# Fitting a Minibinder to a DUF4276 Family Protein

A site that mixes nonpolar and charged side chains poses a chemical problem: a binder must displace water from it without leaving polar groups unpaired. The DUF4276 family protein from Candidatus Marsarchaeota group 2 presented such a site, with methionines and tyrosines lying among lysines and acidic residues.

Target sequence: MKSIQIISEDIYGCDFFKEVAHRINREVRVFCNSAQAWSPKRGRIFAASNADLVIVCIDADARDPEGVEREQLKIIKRSARSEQDVEKRLKIVVFSYEAEEWIIASMKLKISGDKPSEVLRGKMGYEKKDLPKYAPHLDFNVLREMSVRSFIEFEKAVKDP

Starting minibinder, 63 residues: MTEEFEIYSQLFLLALAAKYGGDNLESFKKGGRLWVRIAGREFKPYTLAQMKAAYLEWRRRNQ

Structure prediction before any mutation:
């Protein structure tokens, strides 16, 4: 049985991503640890993990996704055992703004550039603690059809750890 | 409002958004009910029981 370590900003993200991962692939064992987006702890979690794949989830907050990925990679590499281990096991998944973009897409809302969690707050009273409650209700077909990059990358990683 | 009311309000709105488009919905909570307007219609109130039933029916149809 293959194993996946997820690194998320907080426990709500951990609960959310673990359940989404299990919806994608029931044959993987999934662990999650939380650490602030730019904390050196993320590199230590990577280095300490024996999982076959480590997925690092990072919100770009409307910044350049490629730049955000590069900066996250630097943090991971500081504690990594080797460059080969990073190349072999690490996958960084970058959200254009934040993970709630998956909920926005599932609601068939126009992409507006606004912060997804604030849009959801206005539309339905969403709060950050509610994020894991949406995991069973995401529409994967819509996410694929809209080519939501963060979901495509996360799904690919989880399907083939 | 109860935690159950809050979650089913959000799930009910998710189901409606999937059907009508999220940009066509407005809502607010008043008197223990969720009031929802779809694309220029009048606001209609929904109870927890109504929202739960509607959401579960939507899930059944979309599995």
């Amino acid at each position: 049985m293959k194993s996946i370590q997820i690194i998320s900003e907080d426990i709500y993200g951990c609960d959310f991503f673990k359940e989404v991962a299990h919806r994608i692939n029931r044959e993987v064992r999934v662990f999650c640890n939380s650490a602030q987006a730019w904390s050196p702890k993320r590199g230590r979690i990577f280095a300490a993990s024996n999982a076959d794949l480590v997925i690092v989830c990072i919100d770009a907050d409307a910044r350049d996704p490629e730049g955000v990925e590069r900066e996250q990679l630097k943090i991971i590499k500081r504690s990594a055992r080797s460059e080969q281990d990073v190349e072999k096991r690490l996958k960084i998944v970058v959200f254009s703004y934040e993970a709630e973009e998956w909920i926005i897409a599932s609601m068939k809302l126009k992409i507006s550039g606004d912060k997804p969690s604030e849009v959801l707050r206005g539309k339905m009273g969403y709060e950050k603690k509610d994020l894991p409650k949406y995991a069973p209700h995401l529409d994967f077909n819509v996410l694929r059809e809209m080519s939501v990059r963060s979901f495509i990358e996360f799904e690919k990683a989880v399907k083939d750890p | 409002m109860t935690e159950e009311f809050e979650i089913y309000s959000q799930l009910f709105l998710l189901a409606l958004a999937a059907k009508y488009g999220g940009d066509n919905l407005e809502s607010f909570k008043k008197g223990g009910r969720l009031w929802v307007r779809i694309a220029g219609r009048e606001f209609k109130p929904y109870t927890l029981a109504q929202m739960k039933a509607a959401y579960l029916e939507w899930r059944r149809r979309n599995q």

All structures were computed rather than measured, and each change in binding reflects how a predictive model rated that mutant's interface.

The starting binder met the target mainly through its first helix and the following loop, with further contacts from its first strand and second helix. Each mutant carried substitutions in the binder and was compared with the baseline, the best design up to that point.

## 1. Q10F

With Q10F, predicted affinity fell sharply. Gln10, in the binder's first helix, had rested against target Met124 and Tyr134 and formed hydrogen bonds to Asp130 and Tyr134. The mutant could not be placed reliably on the target. Phenylalanine cannot make those bonds, which probably explains why it failed to displace the starting design as baseline.

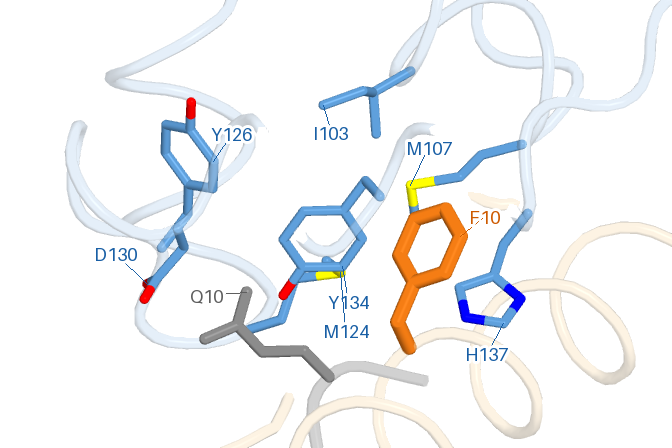
Q10F is shown with the old side chain in gray, the new one in orange, and target residues, including Met124, Asp130 and Tyr134, in blue. Each close-up shows one of several predicted models, with close polar atoms joined by dashes; the text follows the consensus of the predictions, so the two can differ.

## 2. L14K

L14K greatly weakened modelled binding and was not kept. Leu14, one helical turn farther along, had lain against target Met107 and Tyr134. No dependable complex emerged with lysine, plausibly because burying a charge against these largely nonpolar side chains is costly.

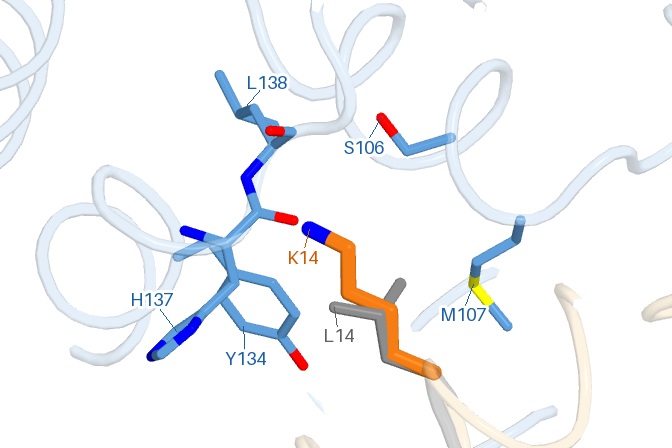
The L14K mutant is laid onto the baseline pose near target Met107, Tyr134 and His137.

## 3. A18L

For A18L, computed binding went down steeply, and the baseline stood. Ala18, near the end of the first helix, had made a backbone hydrogen bond to target Lys108. Leucine retains the same backbone groups, so its branched, nonpolar side chain was the likely difficulty, although the mutant's placement was too uncertain to show why.

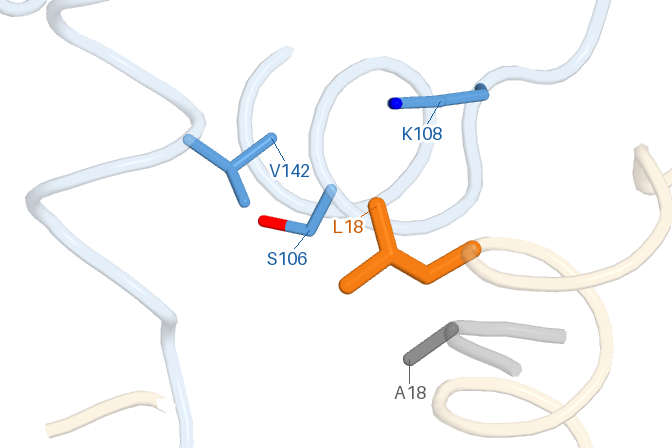
A18L is shown with target Ser106, Lys108 and Val142.

## 4. A18R

A18R improved predicted binding to the target. Arginine kept the backbone bond to target Lys108 and added a hydrogen bond to the His137 backbone and a salt bridge with Asp139. Size alone was therefore unlikely to explain the leucine result: the position appeared to accept a long, flexible side chain whose tip could find polar partners. This mutant became the baseline.

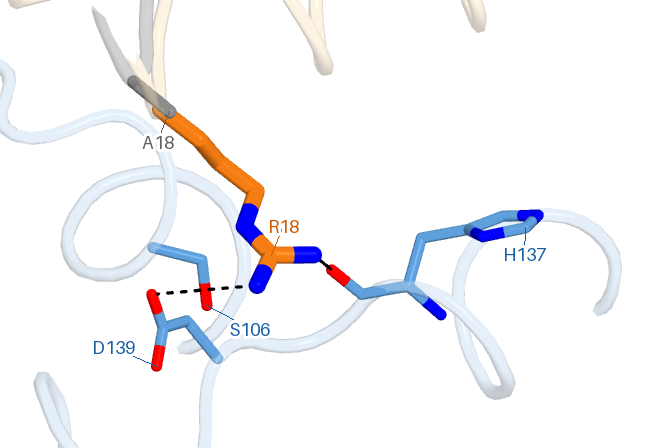
A18R is shown with target Ser106, His137 and Asp139.

## 5. E6R

After E6R, expected affinity increased. Glu6, early in the first helix, had made no lasting contact, whereas arginine formed salt bridges with target Glu127 and Asp130. These attractions apparently outweighed two pairings of like charge, binder Arg6 near target Lys129 and binder Glu3 near target Asp130. E6R joined A18R in the baseline.

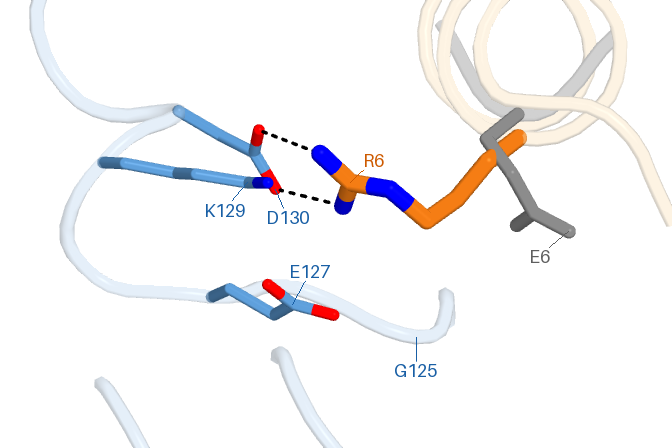
E6R is shown with target Glu127, Lys129 and Asp130.

## 6. R59A

With R59A, modelled binding held about steady. Arg59, in the second helix, had leaned on target His137, and alanine gave up that contact. The contact thus seemed to contribute little, but removing it brought no advantage, and the baseline kept arginine.

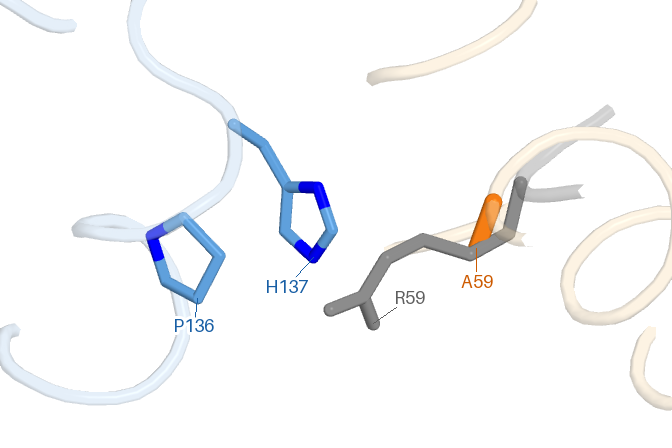
R59A is shown with target Pro136 and His137.

## 7. L14F/L34Y/R59K

Computed binding went up for L14F/L34Y/R59K. In the baseline, Leu14 had touched target Met107, Tyr134 and His137; the larger Phe14 also reached Ile103 and Ser106. Tyr34, in the second strand, grazed target Lys123 and Met124, where leucine had made no regular contact, while Lys59 met His137 as arginine had. Binder Gln10 also gained a hydrogen bond to the target Gly125 backbone.

Fuller packing by the aromatic ring was a reasonable explanation, but this mutant could not separate the three substitutions. All were carried forward.

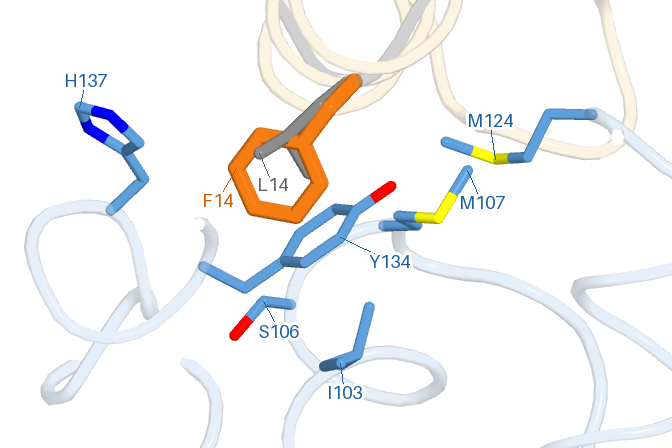
L14F is shown with target Ile103, Ser106, Met107, Tyr134 and His137.

## 8. K59A

K59A scarcely moved predicted binding. Alanine only brushed target His137, and three hydrogen bonds disappeared elsewhere: binder Gln10 to target Gly125, binder Gly22 to target Lys123, and binder Asp23 to target Lys110. A long side chain at position 59 again appeared dispensable. Lys59 remained in the baseline.

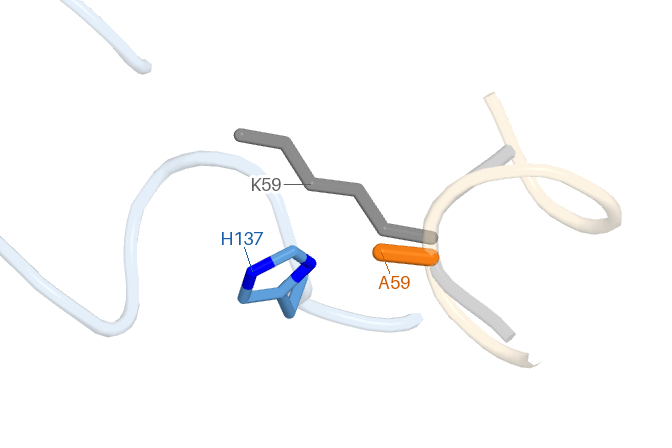
K59A is shown beside target His137.

## 9. G22A

On introducing G22A, expected affinity decreased sharply. The backbone of Gly22, in the loop after the first helix, had bonded to the target Met107 backbone and to Lys123. Alanine instead pressed against target Met107 and Leu109. Neighboring binder Asp23 lost its contact with Leu109 and its bond to Lys110, and the Gln10 bond to target Gly125 also went. Even a methyl group may have prevented the loop from adopting its close fit, so glycine was retained.

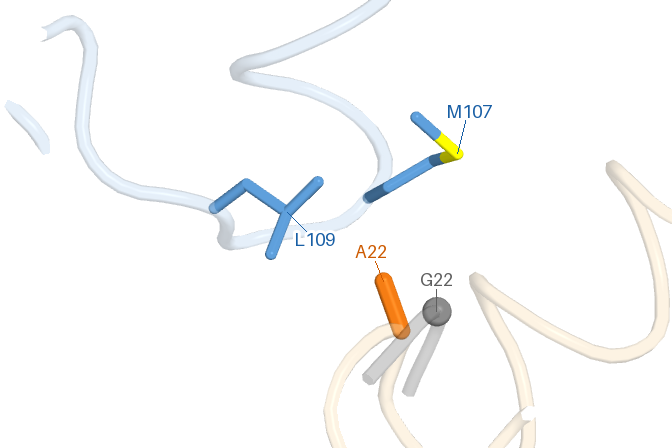
G22A is shown with target Met107 and Leu109.

## 10. L13D

With L13D, modelled binding weakened. Both side chains at this first-helix position touched target Met124, but a carboxylate is a poor partner for methionine. The contact probably lost its hydrophobic benefit while incurring a cost for shedding water. Leu13 stayed.

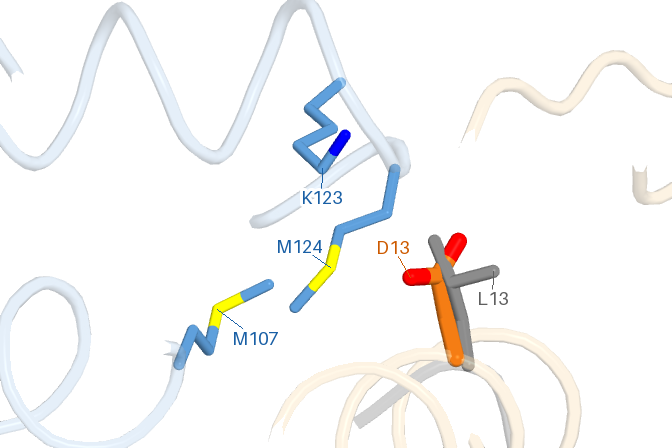
L13D is shown with target Met107, Lys123 and Met124.

## 11. L11K/R18Y/D23W

For L11K/R18Y/D23W, computed binding dropped far below the baseline, and no trustworthy bound arrangement was found. Leu11, in the first helix, had skimmed target Lys133 and His137; Arg18 had paired with target Asp139; and loop residue Asp23 had touched target Leu109 and bonded to the Lys110 backbone. Charge repulsion, a lost salt bridge or added bulk in the loop could each have contributed. None of the substitutions was kept.

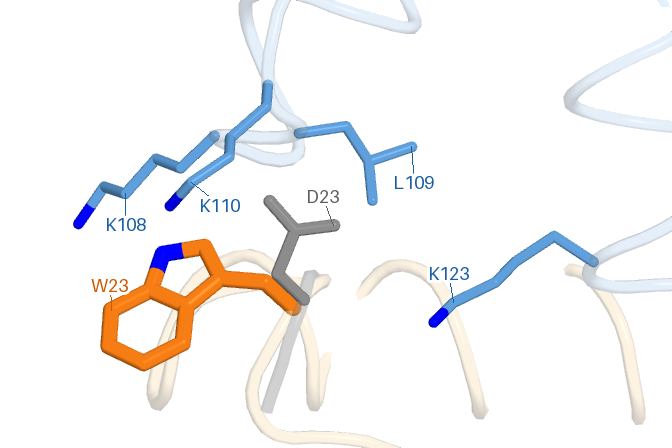
D23W is shown with the mutant laid onto the baseline pose, near target Lys108, Leu109, Lys110 and Lys123.

## 12. E3D/R6V/R18E

E3D/R6V/R18E severely impaired predicted binding and was set aside. The three original first-helix residues had all formed salt bridges to the target: Glu3 with Lys129, Arg6 with Glu127 and Asp130, and Arg18 with Asp139. The mutant docked differently, with Asp3 and Val6 against target Lys133 and Glu18 paired with target Lys123. The charges may together have helped orient the helix, although their separate roles were unresolved.

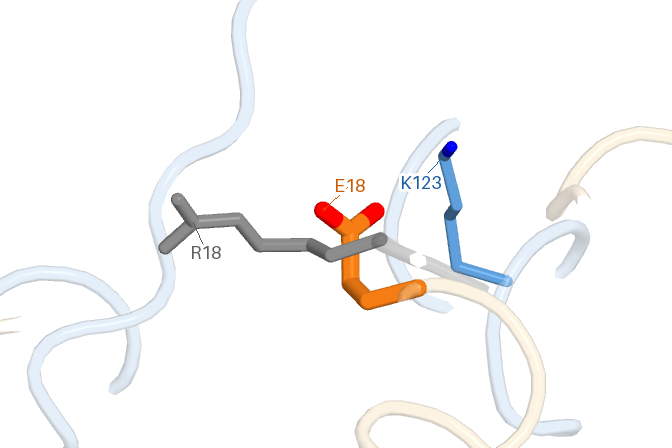
R18E is shown near target Lys123, with the old binder laid onto the new pose.

## 13. G21V

Following G21V, expected affinity decreased greatly. Loop residue Gly21 had made only glancing contact with target Met107 and Lys108. Valine settled against Lys108, but binder Arg18 and Asp23 lost their hydrogen bonds to the target backbone at His137 and Lys110, respectively. The branched side chain probably disturbed the local fit, and the baseline kept glycine.

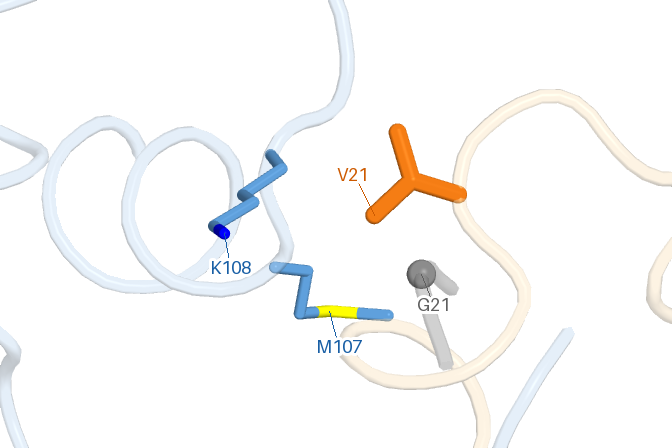
G21V is shown with target Met107 and Lys108.

## 14. Y34L

With the reversion Y34L, modelled binding was essentially unchanged. The strand's faint contacts with target Lys123 and Met124 vanished, as did the contact of binder Ile7 with target Lys133 and the Gln10 bond to target Gly125. Since position 59 had also proved tolerant, Phe14 became the likeliest source of the gain in mutant 7, although L14F was never tested alone. Tyr34 stayed in the baseline.

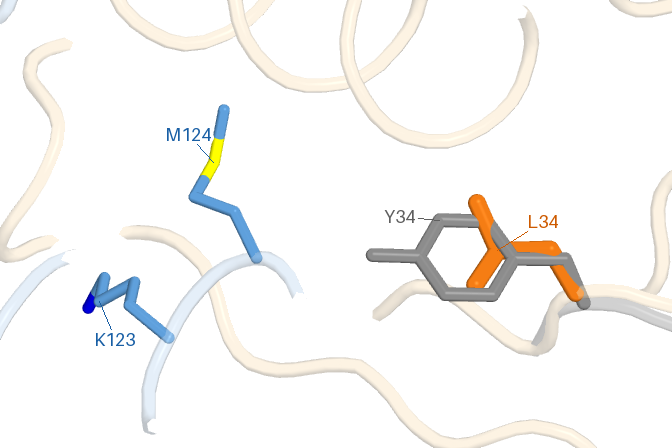
Y34L is shown with target Lys123 and Met124.

## 15. A17R

Computed binding went down for A17R. Ala17, in the first helix, had sat against target Met107. Arginine kept that contact but brought its positive charge up against target Lys123. Meanwhile, binder Arg6 lost its salt bridge with Glu127, and the Arg18 and Gly22 backbones lost their bonds to target Lys108 and Lys123. Repulsion and crowding were both plausible causes, and alanine was retained.

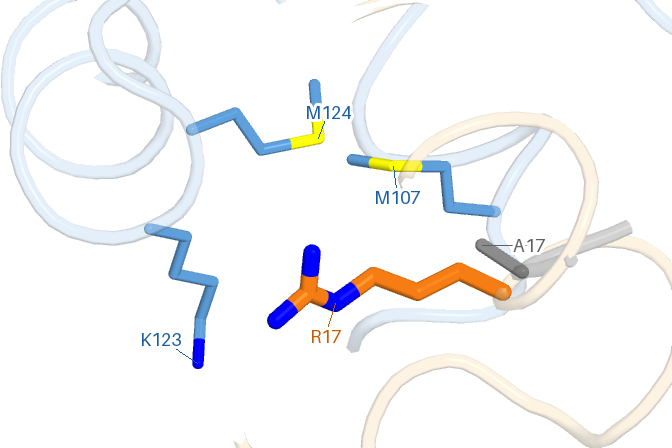
A17R is shown with target Met107, Lys123 and Met124.

## 16. R6A/R18S/K59M

R6A/R18S/K59M impaired predicted binding. Ala6 no longer engaged the target, Ser18 kept only the backbone bond to target Lys108, and Met59 still met target His137. Binder Gln10 gained contact with target Asp130, while binder Glu3 lost both its salt bridge with Lys129 and its proximity to Asp130. Loss of the arginine salt bridges was the likely cause, in agreement with mutants 4 and 5, though the effect could not be apportioned. The baseline was unchanged.

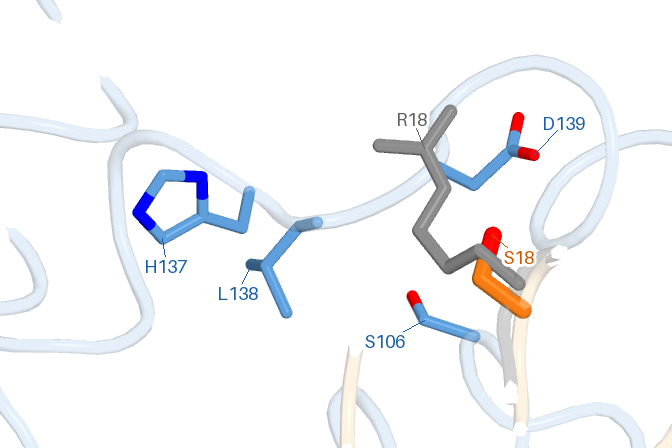
R18S is shown with target Ser106, His137, Leu138 and Asp139.

## 17. F14E

With F14E, expected affinity fell steeply. Phe14 had nestled among target Ile103, Ser106, Met107, Tyr134 and His137, whereas the glutamate mutant had no reliable placement. Charges of both signs had now fared badly here, suggesting that burial of charge itself was the problem. Phenylalanine was kept.

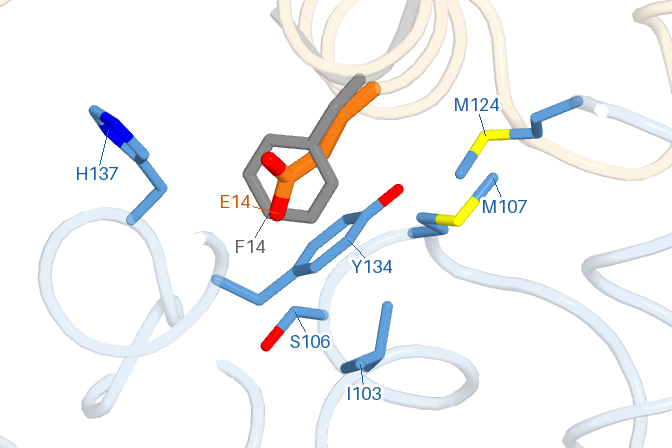
F14E is shown with target Ile103, Ser106, Met107, Tyr134 and His137.

## The resulting design

The best design was mutant 7, which carried E6R/L14F/A18R/L34Y/R59K relative to the start. Its interface was modelled with confidence, and its predicted binding was far better than that of the starting design.

Final sequence: MTEEFRIYSQLFLFALARKYGGDNLESFKKGGRYWVRIAGREFKPYTLAQMKAAYLEWKRRNQ

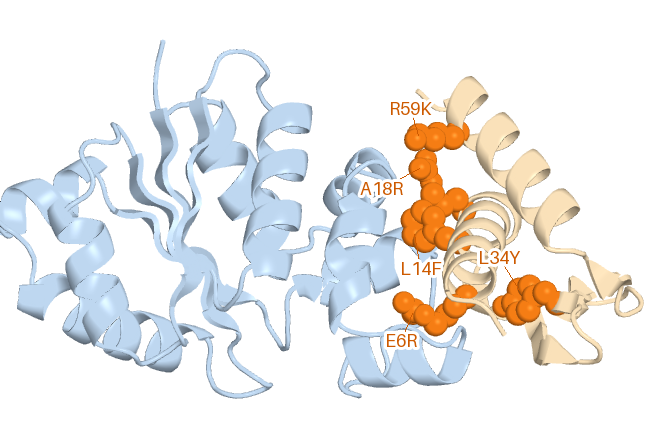
The final complex is shown with the target in pale blue, the binder in pale orange, and side chains that differ from the start as orange spheres.

## What the target wants from a binder

The predictions favored a helix with a nonpolar center and well-placed polar groups around it. Binder position 14 needed a hydrophobic side chain against target Met107 and Tyr134, probably best supplied by phenylalanine. Beside it, Leu13 suited target Met124, small Ala17 suited Met107, and Gln10 provided hydrogen bonds to target Asp130 and Tyr134. Arginine was favored toward both ends of the helix, at position 6 facing target Glu127 and Asp130 and at position 18 facing Asp139. The following loop did best with glycine at positions 21 and 22, while positions 34 and 59 tolerated the substitutions tried.

The same predictions argued against charge at binder positions 13, 14 and 17, bulky nonpolar side chains at 10 and 18, removal of both flanking arginines, and added side chains where the loop glycines approached the target.